Nanobody variants against Escherichia coli ImpC

This site on the Escherichia coli protein ImpC posed a mixed chemical problem. Aromatic and aliphatic side chains lay beside acidic residues and polar loops, so a binder had to cover a greasy surface while accommodating groups that need water or hydrogen-bond partners.

Target sequence: MIRIEILFDRQSTKNLKSGTLQALQNEIEQRLKPHYPEIWLRIDQGSAPSVSVTGARNDKDKERILSLLEEIWQDDSWLPAA

Starting nanobody (VHH) sequence: EVQVVESGGGLVQPGGSLRLSCAASGFSIGGVLVTLGWYRQAPGNQHERVAIIGSLGNAKYPDSVKGRFTISRDNAKNTGYLQMNSLKSEDTAVYYCATRSLSSEDIGAPYWGQGTQVTVSS

The predicted pose of the binder on its target:
């Protein structure tokens, strides 16, 4: 089972728009589940920023997952409306 | 504190080239999910993104600049670059570099520098 954890830095993101973490989670699930239907995903705030991807079958799958995360991250369409 | 400082703008003839620099401090531009982008704004217009690069080195460009502009970064120097070739008068604008990270206060409004003016005129 692929496990993905993304932590925002709690201190610097205190004023993050409501729903941002849920919107990111929804977008990641929509884009990854067609390729990786069994994923565990946690998006939260923590004491330090971090990204962790574990449980990939091989390095090629891990690279593909990281590339999809980068594409989502660069895209503004998933951000919550004001 | 997070800062970016743009430099390298100037006056150049059509067909010329410029390389813009984006010196970052207070964060690592090579960090995971750190995105570096170049934007431009001409008077009376909204910001237009002209290049973006992610931490894995993937770059994207709109059709208006594709093939002419190249974004890059040097993680050791904590500096991003925009190589602009075959410049046209419509490229005249203030150019800003901007970043997004897991430490960004507003993911929809990245940290901006003061900008650097690029003027393409004969």

All structures and binding outcomes here were computed, with no experimental measurement behind them. Numbering is sequential along each chain rather than by an antibody scheme. Every replacement was made in the nanobody, on the best design up to that point, called the template.

The first variant combined S55N in CDR2 with R100I in CDR3, and its predicted affinity was far lower. In the template, Ser55 hydrogen-bonded to target Glu70, while Arg100 lay against target Trp73, bonded to its backbone and formed a salt bridge with target Asp76. An isoleucine side chain offers neither charge nor hydrogen bonds, but the variant could not be placed reliably, and neither replacement could be singled out.

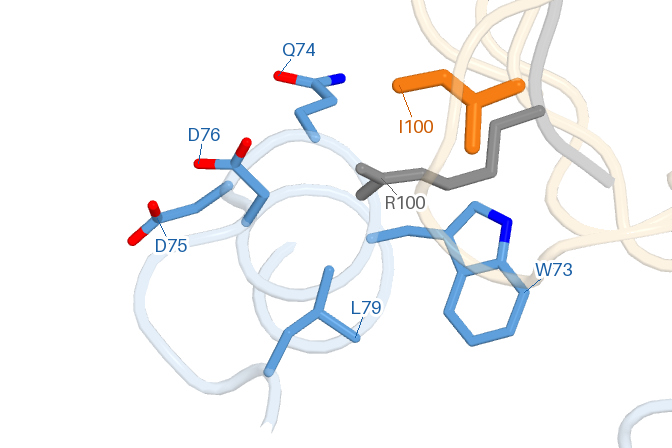
R100I near target Trp73, Gln74, Asp75, Asp76 and Leu79, with the old side chain gray, the new one orange and target residues blue. Dashes in these pictures mark polar contacts in a single prediction; some don't hold up in repeat predictions, and the text doesn't count them.

L33N in CDR1, together with R100V, was strongly disfavored by the calculation. Leu33 had rested against target Val51, Glu70 and Trp73, and the new contacts were uncertain. Asparagine probably suited that largely nonpolar patch poorly, while valine could not supply the arginine's salt bridge.

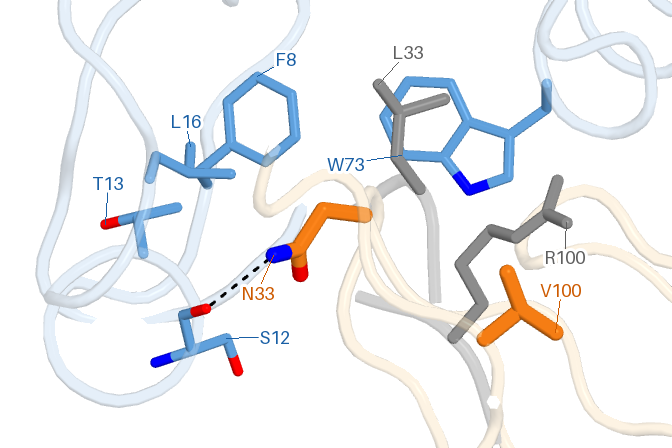
L33N and R100V near target Phe8, Ser12, Thr13, Leu16 and Trp73, with the old binder laid onto the new pose.

Pairing S55K with S103F in CDR3 was predicted to diminish binding greatly. The two serines had made hydrogen bonds, Ser55 to target Glu70 and Ser103, through its backbone, to target Ser12. No dependable arrangement emerged for the variant. Although lysine might seem a natural partner for glutamate, one or both larger side chains may have lacked room.

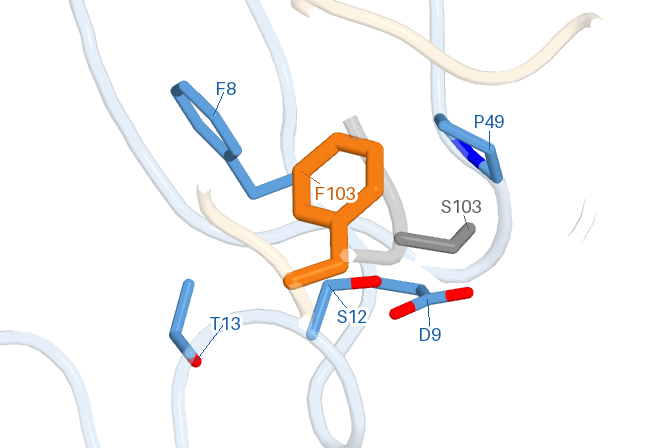
S103F beside target Phe8, Asp9, Ser12, Thr13 and Pro49.

I107P alone, in CDR3, was predicted to be harmless but no real gain, so the template stayed unchanged. Ile107 had touched target Phe8, Thr20, Trp73 and Leu79, of which proline kept Thr20 and Trp73. Hydrogen bonds shifted too: binder Ser55 and Ser103 lost bonds, while binder Gly54, Leu56 and Glu105 gained them. These gains may have offset the losses.

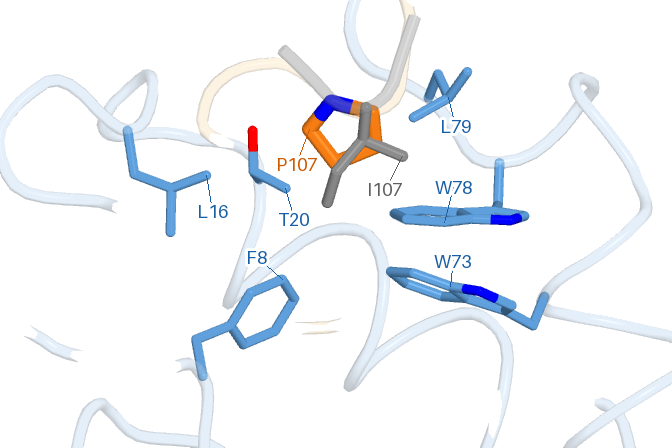
I107P among target Phe8, Leu16, Thr20, Trp73, Trp78 and Leu79.

With V32L in CDR1, the modelled interaction got slightly stronger, and this variant became the template. Both valine and leucine leaned on Val51 in a target strand. The longer side chain may have fitted that nonpolar neighbor a little better, though it gained no new partner.

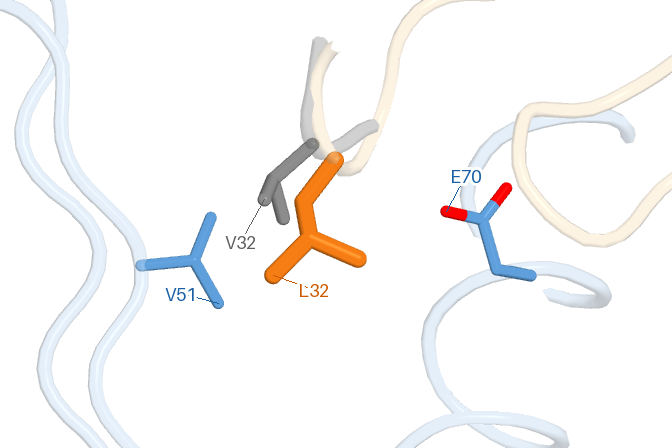
V32L beside target Val51 and Glu70.

Adding I107P and P110Y in CDR3 was predicted to be harmful, and neither was kept. In this template Ile107 met target Phe8, Leu16, Trp73 and Leu79, and proline gave up Trp73 and Leu79. Tyr110 only grazed target Gln74 and Asp76, where Pro110 had made no lasting contact. Binder Leu102 also lost its backbone bond to target Asp9, and gains elsewhere apparently did not compensate.

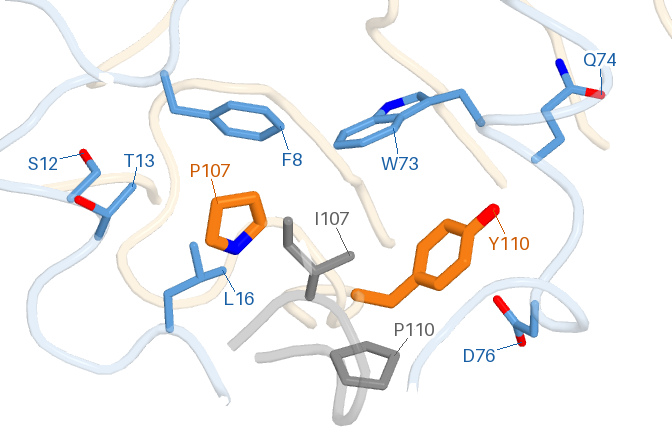
I107P and P110Y with target Phe8, Ser12, Thr13, Leu16, Trp73, Gln74 and Asp76.

T35A in CDR1 with S104Q in CDR3 was favored by the calculation, and both entered the template. Before and after, residue 35 merely brushed target Trp73 and Gln74, and residue 104 stayed at the fringe of target Thr13 and Leu16. New backbone hydrogen bonds appeared elsewhere, from binder Asn58 to target Gln74 and from binder Arg100 to target Trp73. This suggested an indirect effect on how the loops settled, attributable to neither replacement alone.

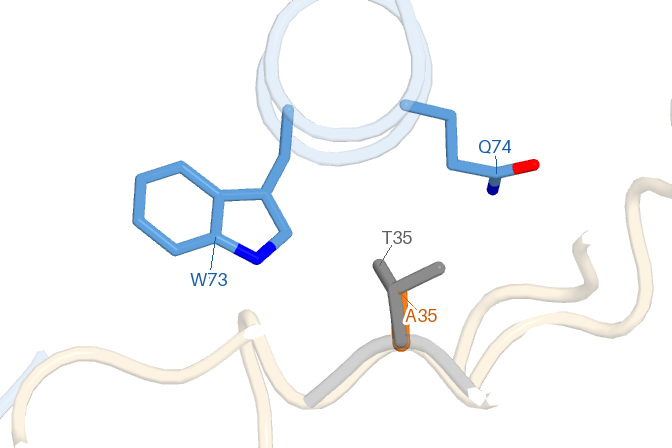
T35A near target Trp73 and Gln74.

When I107P was made by itself on this template, predicted affinity was lower, so isoleucine stayed. Ile107 had lain against target Trp73, Trp78 and Leu79, whereas proline met target Phe8, Thr13 and Leu16. Binder Glu105 gained backbone bonds to the target loop from Lys14 to Leu16, but framework Arg49 lost its salt bridge to target Asp76, and binder Asn58 its bond to target Gln74. Given the earlier neutral result, the cost of proline seemed to depend on the surrounding sequence.

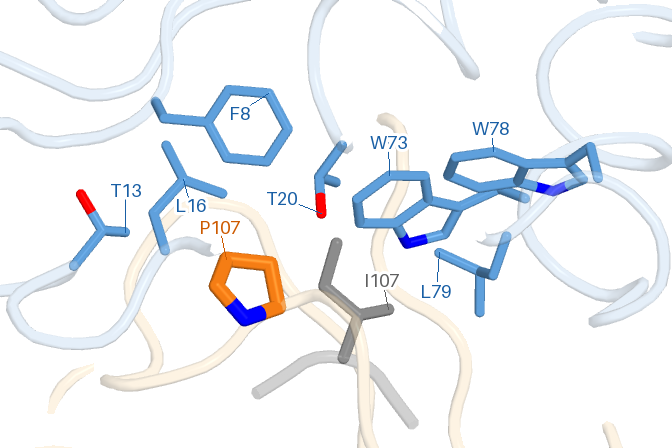
I107P with target Phe8, Thr13, Leu16, Thr20, Trp73, Trp78 and Leu79.

The CDR3 pair E105R and I107P made the modelled interaction much weaker. Glu105 had rested on target Asn15, and Ile107 on the target's tryptophans and Leu79. The new geometry was too uncertain to interpret, but reversing the charge at 105 plausibly added to the cost of proline.

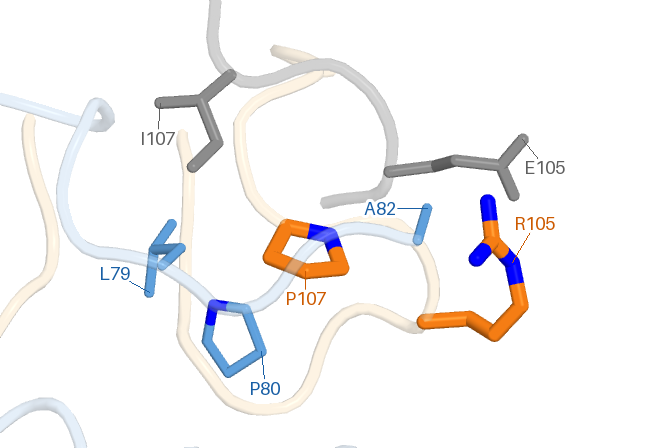
E105R and I107P near target Leu79, Pro80 and Ala82, with the old binder laid onto the new pose.

A single CDR3 replacement, L102F, was predicted to be very harmful. Leu102 had nestled among target Ile6, Phe8 and Trp73, pairing its backbone with that of target Asp9. Phenylalanine yielded no trustworthy binding arrangement. Since both side chains are hydrophobic, the likely difficulty was the size and flat shape of the ring.

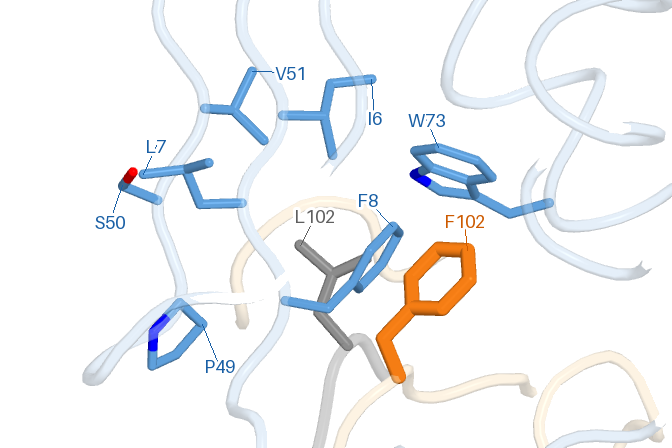
L102F among target Ile6, Leu7, Phe8, Pro49, Ser50, Val51 and Trp73.

For R100L with L102M, predicted affinity fell steeply. The original residues had both contacted target Trp73, with Arg100 also reaching target Asp76, and their successors could not be located with confidence. Loss of the positive charge and exchange of a branched side chain for a flexible one could each have contributed.

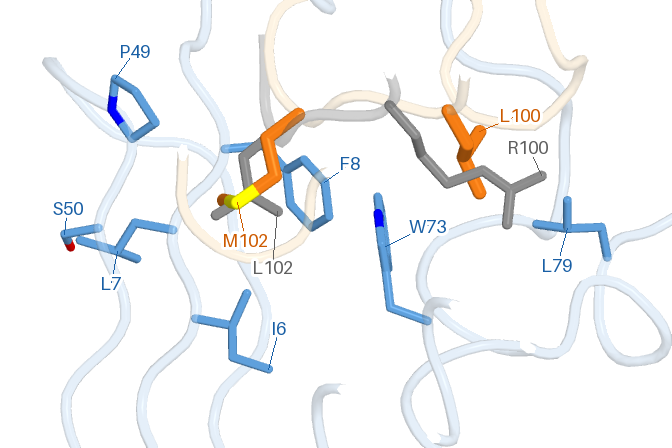
R100L and L102M near target Ile6, Phe8, Pro49, Trp73 and Leu79.

K60Y in CDR2 plus E105N was heavily disfavored by the calculation. Lys60 had only skirted target Glu71, Gln74 and Asp75, and Glu105 had touched target Asn15. Lysine may have offered some attraction to that acidic stretch, but with no reliable model of the variant, these light contacts did not explain so large a drop.

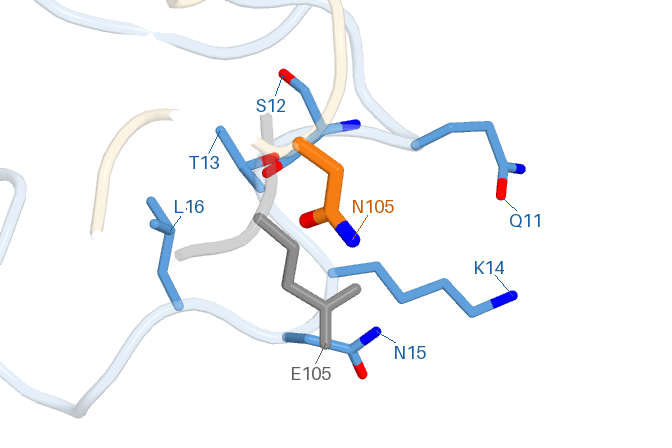
E105N beside the target segment from Gln11 to Leu16.

G54Y in CDR2 and I107W together were predicted to diminish binding sharply. Gly54 had scarcely reached the target, whereas tyrosine lay on target Glu70 and Glu71. Trp107 kept target Trp73 and Trp78, lost Leu79 and spread onto Phe8, Ser12, Leu16 and Thr20. Despite further gains, binder Leu33 and Leu56 lost target Ile6 and Leu66 respectively, and the salt bridge from binder Arg49 disappeared. The added bulk may have pushed the nanobody out of its better fit.

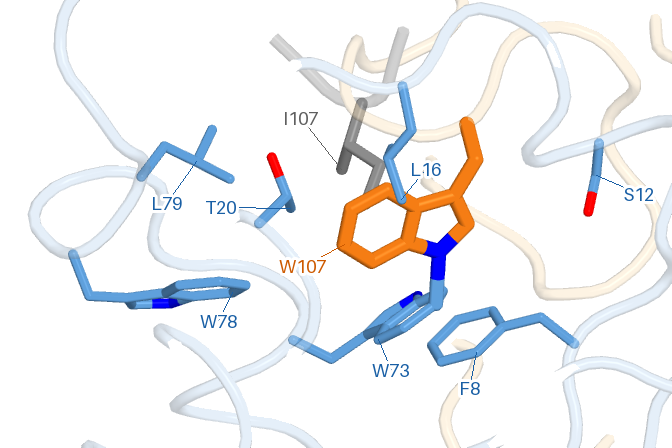
I107W among target Phe8, Ser12, Leu16, Thr20, Trp73, Trp78 and Leu79.

With I53K in CDR2 and Q104Y, the modelled interaction got far weaker, again leaving the template unchanged. Ile53 had made only glancing contact with target Gln74, as had Gln104 with target Thr13 and Leu16. The variant's placement was unresolved, and the contacts offered no explanation.

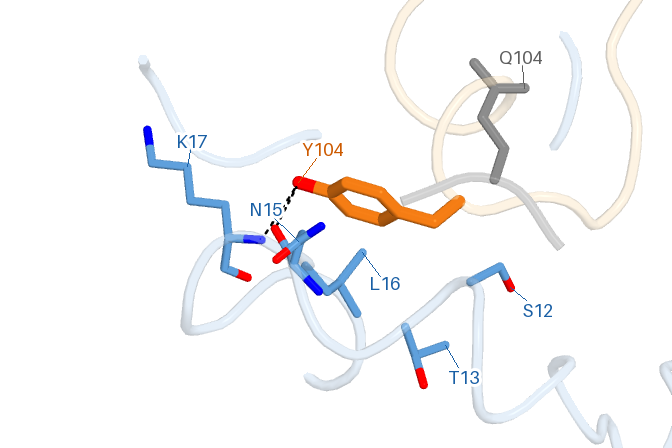
Q104Y near target Ser12, Thr13, Asn15, Leu16 and Lys17.

G30S in CDR1 with E105D was predicted to boost binding, and both were kept. Residue 30 had no persistent target contact in either form. Where Glu105 had touched only target Asn15, Asp105 lay against target Thr13, Asn15 and Leu16 and hydrogen-bonded to the Asn15 backbone. The shorter acid may have fitted this loop more closely, although it was never tested without G30S.

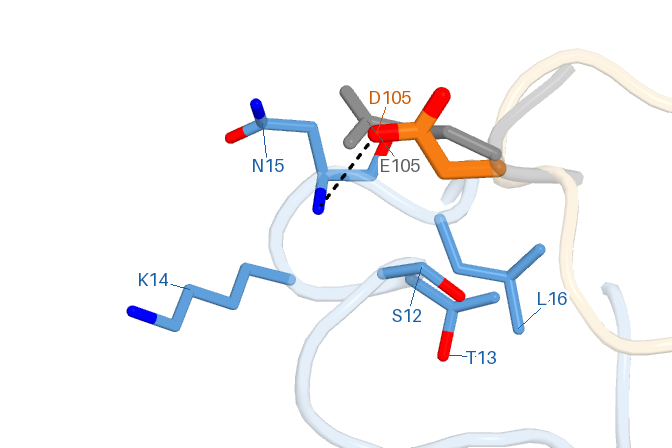
E105D beside target Ser12, Thr13, Lys14, Asn15 and Leu16.

The best design overall carried G30S, V32L, T35A, S104Q and E105D. The calculation favored it greatly over the start, with moderate confidence in its interface.

Its sequence: EVQVVESGGGLVQPGGSLRLSCAASGFSISGLLVALGWYRQAPGNQHERVAIIGSLGNAKYPDSVKGRFTISRDNAKNTGYLQMNSLKSEDTAVYYCATRSLSQDDIGAPYWGQGTQVTVSS

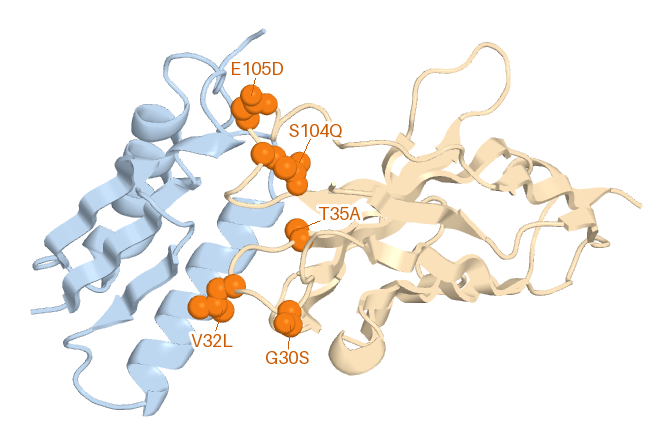
The whole final complex, with the target pale blue, the binder pale orange and side chains that differ from the start as orange spheres.

The predictions favored a binder that covered target Trp73 and its nonpolar neighbors with aliphatic side chains: leucine at 33 and 102, isoleucine at 107 and, by a small margin, leucine at 32. Binder Leu56 covered the target helix at Leu66 and Ser67. Around this core, the preferred design placed Arg100 and Arg49 against target Asp76, small serines at 55 and 103 against target Glu70 and Ser12, and aspartate at 105 against the target's Asn15 loop.

The clearest things to avoid, because they were tested alone, were phenylalanine at 102 and, in the later template, proline at 107. Paired replacements also argued, less directly, against a nonpolar residue at 100, a polar one at 33, loss of the acid at 105, and added bulk at 54, 55, 103 or 107.